The target was the AP complex subunit sigma.

Target sequence: MIHFMLLFSRQGKLRLQKWYISHAFKQQKKIIRELTTLILSRKAKMCSFVEWKDMKIVYKRYASLYFCCAIDSSDNELLTLEIIHRYVELLDKYFGSVCELDIIFNFEKAYFILDELLIGGEVQETSKKAVLKSITSQDMLQEEETPQGIFEDQGLG

Starting binder sequence: GPRLSLDEVFNAVKRLMGPRFTPEMAELLREVLEEFAEGDPNAEFVMRVRMIRANGEEFYRVKLYRIDKNGNVLKKATFKMIIRVFQ

Structure prediction before any mutation:
């Protein structure tokens, strides 16, 4: 099972946190600090897997964001990496090339998309089908820019 | 469009968010904009905003460009700001 999911910037600033195993607030802060430090110190060519304490850490960078999952030492890290890829794919389809600012301004939606993918640290079969279908449908074409001009940069300066 | 300073971009985003703009968002936005400016106190930006309605949502799509004195794009970002969700 997944213990937690973290999203953080290249600067180590936390953008999203979801805990499936209960930890005290001070313990959560310590875990976040240690993992962001560890992951950000690794070179880009290093393996996406690292053993840390009694857990496996699976992480991947997508654009300006790092995605980090902790799993039981007996769990499959390749399946976990696939879960990260899927979450990124859902974010990208919804936001269009997701970046830090998308998460900052729409954190509730980012959490909602994650919760459609995972319940209690386990992948949902129905949420996978439903979320992918709703996100990847032809309605995504209507989410592309609508030529309105109401708040063009000329009007905002 | 007009060339904006970092502070002008910050204030423009604050106005777009309106009452939903929290102190937490303000701190995070400033950090991201300062990173985007790469320490240049004279960094200049162009900002394009579109209001979009799709899939029961209304949102702004913001395109932010950091430009040099000749108008060359040094960096760009595109992000979404949800205004309203219809159910």
């Amino acid at each position: 099972m997944i213990h937690f999911m973290l999203l953080f910037s290249r600067q180590g600033k936390l953008r999203l946190q979801k805990w499936y195993i209960s930890h005290a607030f001070k313990q959560q802060k310590k875990i976040i600090r240690e993992l962001t430090t560890l992951i950000l110190s690794r070179k880009a060519k290093m393996c996406s897997f690292v053993e840390w304490k009694d857990m496996k850490i699976v992480y991947k960078r997508y654009a300006s964001l790092y995605f980090c999952c902790a799993i039981d030492s007996s769990d499959n890290e390749l399946l976990t990496l696939e879960i990260i890829h899927r979450y990124v794919e859902l974010l990208d389809k919804y936001f269009g090339s997701v970046c830090e600012l998308d998460i900052i301004f729409n954190f509730e939606k980012a959490y909602f998309i994650l919760d459609e993918l995972l319940i209690g640290g386990e992948v949902q079969e129905t949420s996978k089908k439903a979320v992918l279908k709703s996100i990847t449908s032809q309605d995504m074409l209507q989410e592309e820019e609508t030529p309105q001009g109401i708040f063009e940069d000329q009007g905002l300066g | 469009g007009p060339r904006l300073s970092l502070d002008e971009v910050f204030n423009a985003v604050k106005r777009l968010m309106g009452p939903r703009f929290t102190p937490e968002m303000a701190e995070l936005l400033r950090e991201v904009l300062e990173e985007f400016a790469e320490g240049d106190p004279n960094a200049e930006f162009v900002m394009r905003v579109r209001m979009i309605r799709a899939n029961g949502e209304e949102f702004y799509r913001v395109k932010l460009y950091r430009i040099d004195k000749n108008g060359n794009v040094l960096k760009k970002a595109t992000f979404k700001m949800i205004i309203r969700v219809f159910q």

All structures and outcomes below were predicted computationally, and none was checked by experiment.

If N55R and E57D went ahead, the starting design was predicted to remain the better binder. The binder's loop residue N55 had rested against target D139, while E57, on strand 2, had hydrogen-bonded to target Y94 and formed a salt bridge with target K109. The mutant could not be placed reliably on the target. The shorter aspartate may have fallen short of those partners, but either mutation could have been responsible. The start stayed as the working design.

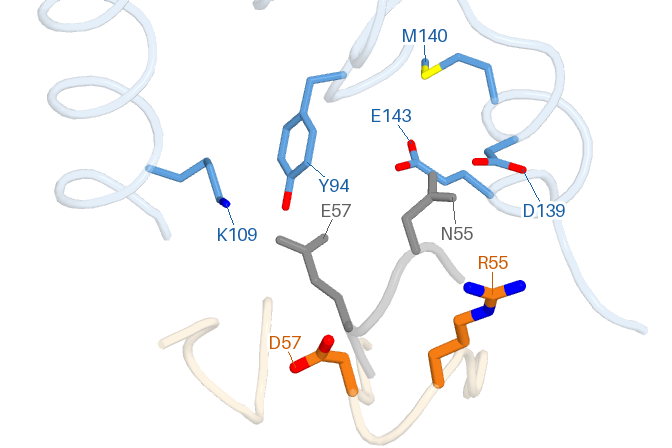
N55R and E57D laid onto the earlier pose, with old side chains in gray, new ones in orange and target residues, including Y94, K109 and D139, in blue. Throughout, dashed lines are the polar contacts of just the one model drawn; the discussion ignores those that don't recur across predictions.

Flag on I52V with F59Y: possible no-op for predicted affinity. On strand 1, the smaller valine kept little of isoleucine's contact with target E143. On strand 2, tyrosine gained a hydrogen bond to that same glutamate, where phenylalanine had lacked a steady partner. The changes may have offset each other, and neither was kept.

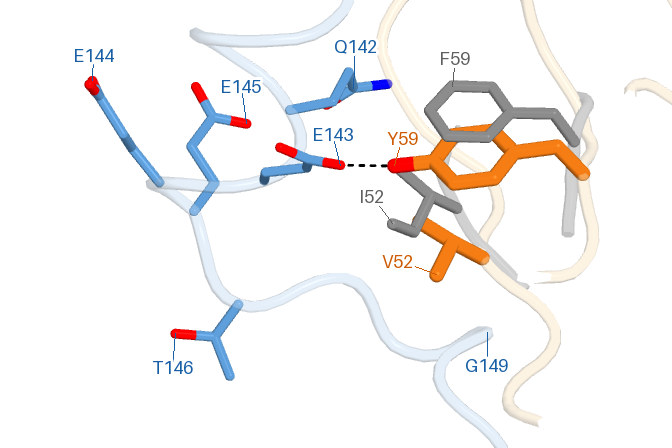
I52V and F59Y beside target E143, E144 and E145.

With M81Q in place, the binder was predicted to underperform the working design by a wide margin. M81, on strand 3, had lain against target F105, and the mutant had no dependable binding pose. Glutamine is about as long as methionine, so the likely problem was a polar amide in a hydrophobic contact. M81 was retained.

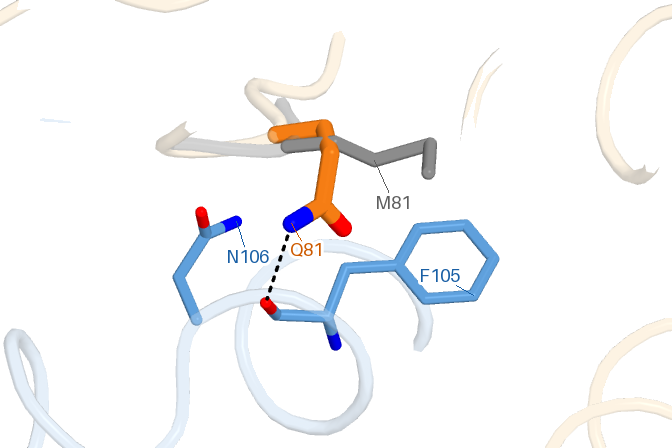
M81Q with target F105 and N106.

Evaluated M81S. This mutant was predicted to bind far more weakly than the working design and was dropped. Its position on the target was uncertain. Serine is both small and polar, and probably could not replace the nonpolar surface that methionine had offered target F105.

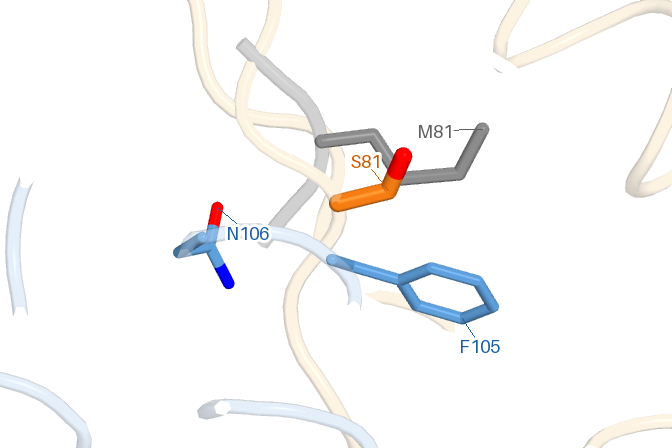
M81S with target F105 and N106.

F79H with M81N left the binder a far weaker one in the predictions, and neither mutation was kept. On strand 3, F79 had contacted target L101, D102 and F105, with M81 also against F105. No reliable complex emerged once both were polar. Loss of hydrophobic packing was the likely cause, although the histidine's share was unclear, since polar replacements of M81 alone had already been very costly.

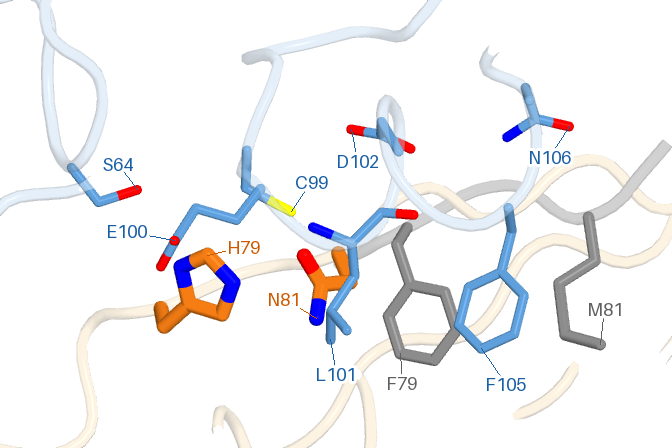
F79H and M81N laid onto the earlier pose, near target L101, D102 and F105.

Flag on R50N with K80E: possible large loss of predicted affinity. R50, on strand 1, had formed a salt bridge with target E145. K80, on strand 3, had lain along target Y94 and F95 and hydrogen-bonded to the Y94 backbone, while its own backbone bonded to target D102 and N106. The mutant found no convincing placement. Making the binder more negative beside acidic target residues may have hurt, but the two effects could not be separated. Both mutations were discarded.

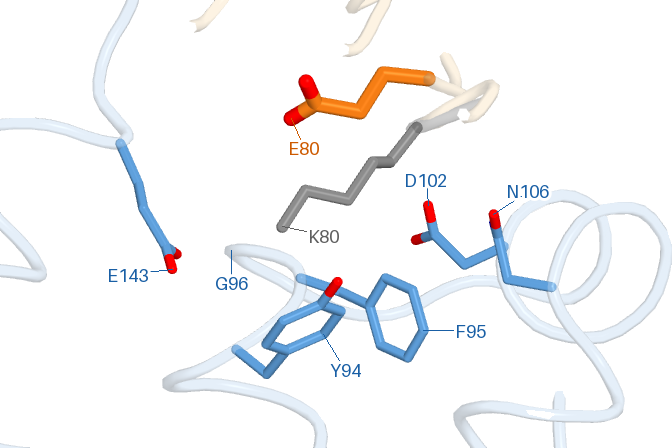
K80E laid onto the earlier pose, near target Y94, F95, D102 and N106.

With V13I in place, the binder roughly matched the working design in predicted binding. Valine and isoleucine both reached target F105 from helix 1, so the extra carbon seemed tolerated without adding much. A salt bridge appeared elsewhere, between binder E31 and target R15, with no evident benefit. V13 stayed.

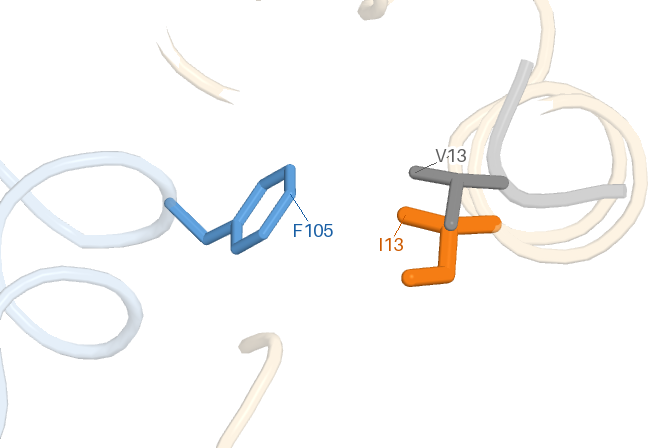
V13I with target F105.

Evaluated R50K. This mutant was expected to bind about as strongly as the working design and was not carried forward. Lysine kept the positive charge on strand 1 but lost the salt bridge to target E145, only grazing target E143, E144 and E145. That particular bridge therefore looked dispensable.

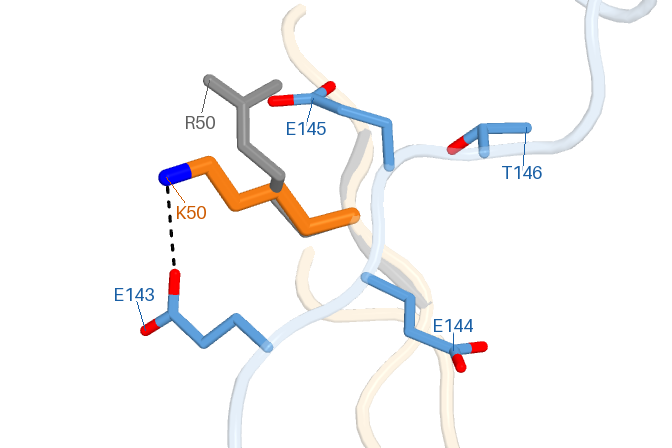
R50K near target E143, E144 and E145, with the old binder laid onto the new pose.

M51R left the binder a stronger one by prediction, and the mutant became the working design. On strand 1, methionine had only brushed target T146, whereas arginine lay against target E152 and formed a salt bridge with it. Elsewhere, binder E31 paired with target R15, while binder R50 and I52 lost their contacts with target E145 and E143, respectively. An added positive charge plausibly suited this acidic stretch, though the gain could not be traced to a single contact.

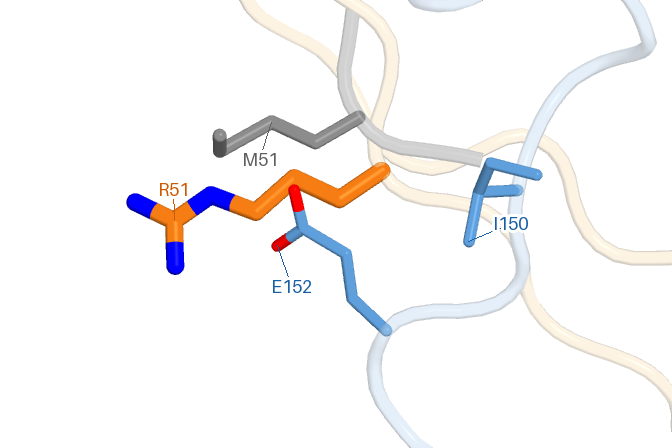
M51R with target I150 and E152.

Adding F21M and A77M left the binder stronger than the working design in the predictions. In a binder loop, F21 had by then been only skimming target F105, and methionine settled against that ring. On strand 3, A77 had lacked a steady partner, and methionine reached target C99 and L101. Binder L29 also gained contact with target L101, while the bridge from binder E31 to target R15 disappeared. Long, flexible side chains probably covered the hydrophobic patch more fully. Neither mutation was tried alone, and both entered the working design.

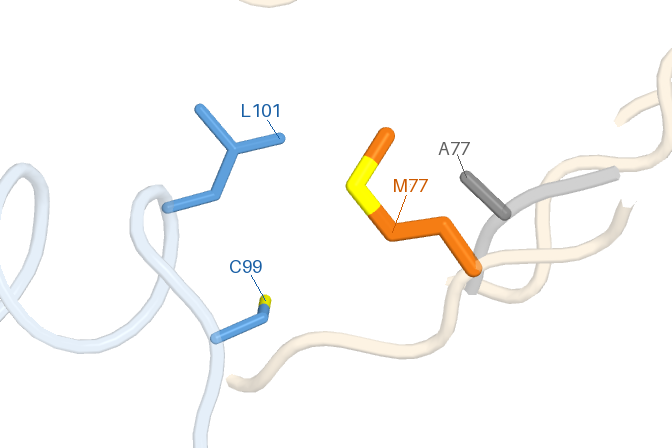
A77M with target C99 and L101.

If P2R and R48K went ahead, the working design was expected to be roughly matched as a binder. Loop position 2 had no lasting target contact as either proline or arginine. On strand 1, position 48 went from no steady contact to a glancing one with target G157. The interface seemed to depend little on either change, and neither was adopted.

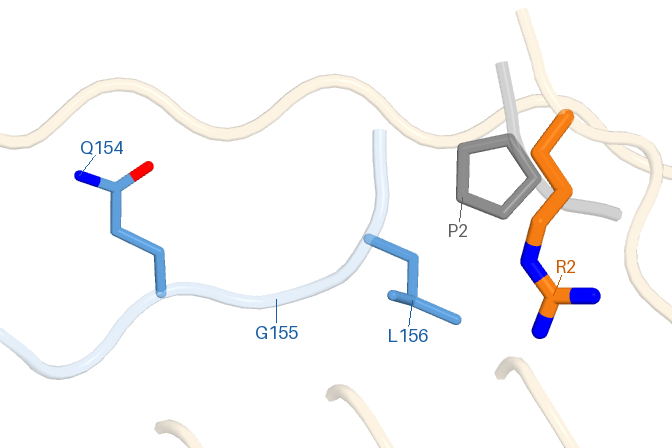
P2R with target Q154, G155 and L156.

Flag on I82K: possible steep drop in predicted affinity. I82, on strand 3, had made a backbone hydrogen bond to target N106 and nestled against target N106 and K109. The mutant gave no trustworthy pose. Lysine may have been repelled by K109, and losing a branched side chain that favors strands may also have disturbed the backbone bond. I82 was retained.

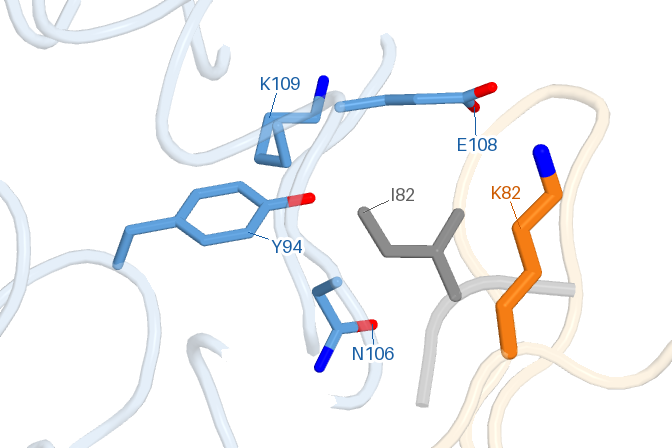
I82K with target Y94, N106, E108 and K109.

With F79Y in place, the binder underperformed the working design in computed binding, and the mutation was set aside. Tyrosine kept this strand 3 position's contacts with target L101 and F105 and added one with target D102, so the contacts did not explain the loss. One possibility was the cost of partly burying a hydroxyl without a good hydrogen-bond partner.

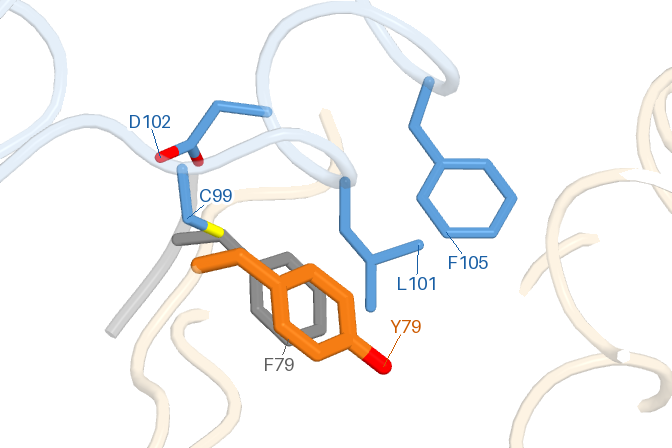
F79Y with target C99, L101, D102 and F105.

Evaluated P2R with M47L. This mutant was predicted to bind about as strongly as the working design. Loop position 2 again made no steady contact before or after. On strand 1, leucine sat more snugly against target L156 than methionine had, but closer packing near the end of the target chain brought no evident gain. Neither mutation was kept.

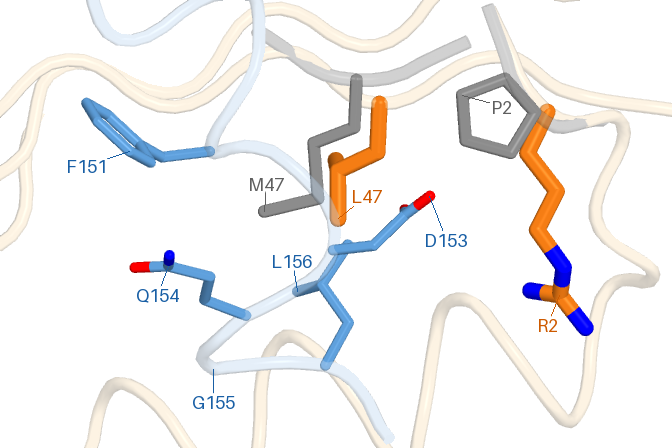
P2R and M47L near target F151, Q154 and L156.

L28G left the binder a far stronger one by prediction, and the mutant became the working design. On helix 2, leucine had pressed against target I104, whereas glycine made only faint contact with target I104 and R15. Binder M25, however, now reached target I104 and F105, and binder E31 regained its salt bridge with target R15. Glycine usually destabilizes a helix, but removing the bulky side chain may have let this one sit better against the target.

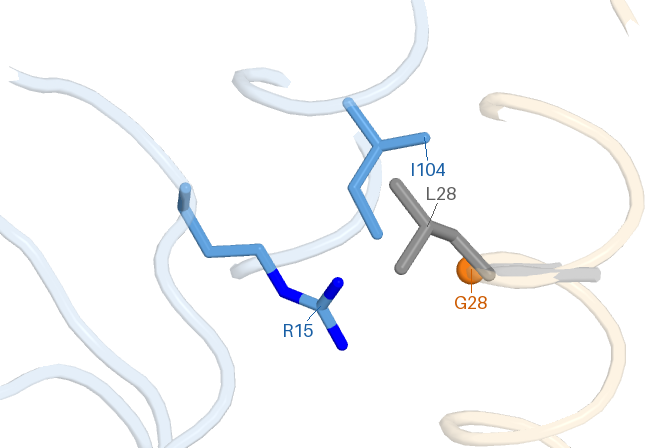
L28G with target R15 and I104.

The best design overall carried F21M, L28G, M51R and A77M. It was predicted to bind far better than the start, with a confidently modelled interface.

Final binder sequence: GPRLSLDEVFNAVKRLMGPRMTPEMAEGLREVLEEFAEGDPNAEFVMRVRRIRANGEEFYRVKLYRIDKNGNVLKKMTFKMIIRVFQ

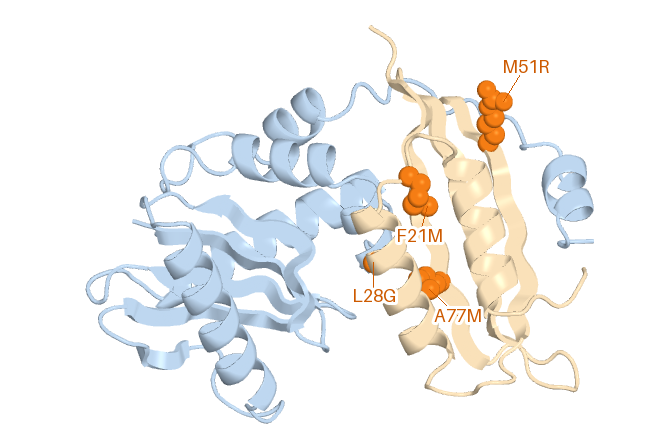
The final complex, with the target in pale blue, the binder in pale orange and side chains that differ from the start as orange spheres.

Taken together, the predictions favored a hydrophobic surface around target L101, I104 and F105. In the final design, binder V13, M17, M21, M25, L29, F79 and M81 gathered around target F105, while binder L29, V32, M77 and F79 covered target L101. Methionine was strongly preferred to polar residues at 81, phenylalanine was preferred to tyrosine at 79, and valine or isoleucine served at 13. Methionines at 21 and 77 helped as a pair. More bulk was not always favored: glycine did much better than leucine at 28, perhaps by making room for its neighbors.

Strand 3 also held the target through backbone hydrogen bonds, from binder K80 to target D102 and N106, and from binder I82 to target N106. Around this core, the favored design matched charges locally. Binder E31 paired with target K13 and R15, binder E35 with target R10, binder E57 with target K109, and binder R53 with target E144. Arginine was favored over methionine at binder position 51, near the target's acidic tail, although it ended up against target T146 without its bridge to E152.

The predictions argued against polar side chains at binder positions 79 and 81, lysine at 82, and the pairs N55R with E57D and R50N with K80E. Conservative changes at 47, 48, 50, 52 and 59 made little difference to predicted binding in the mutants tried.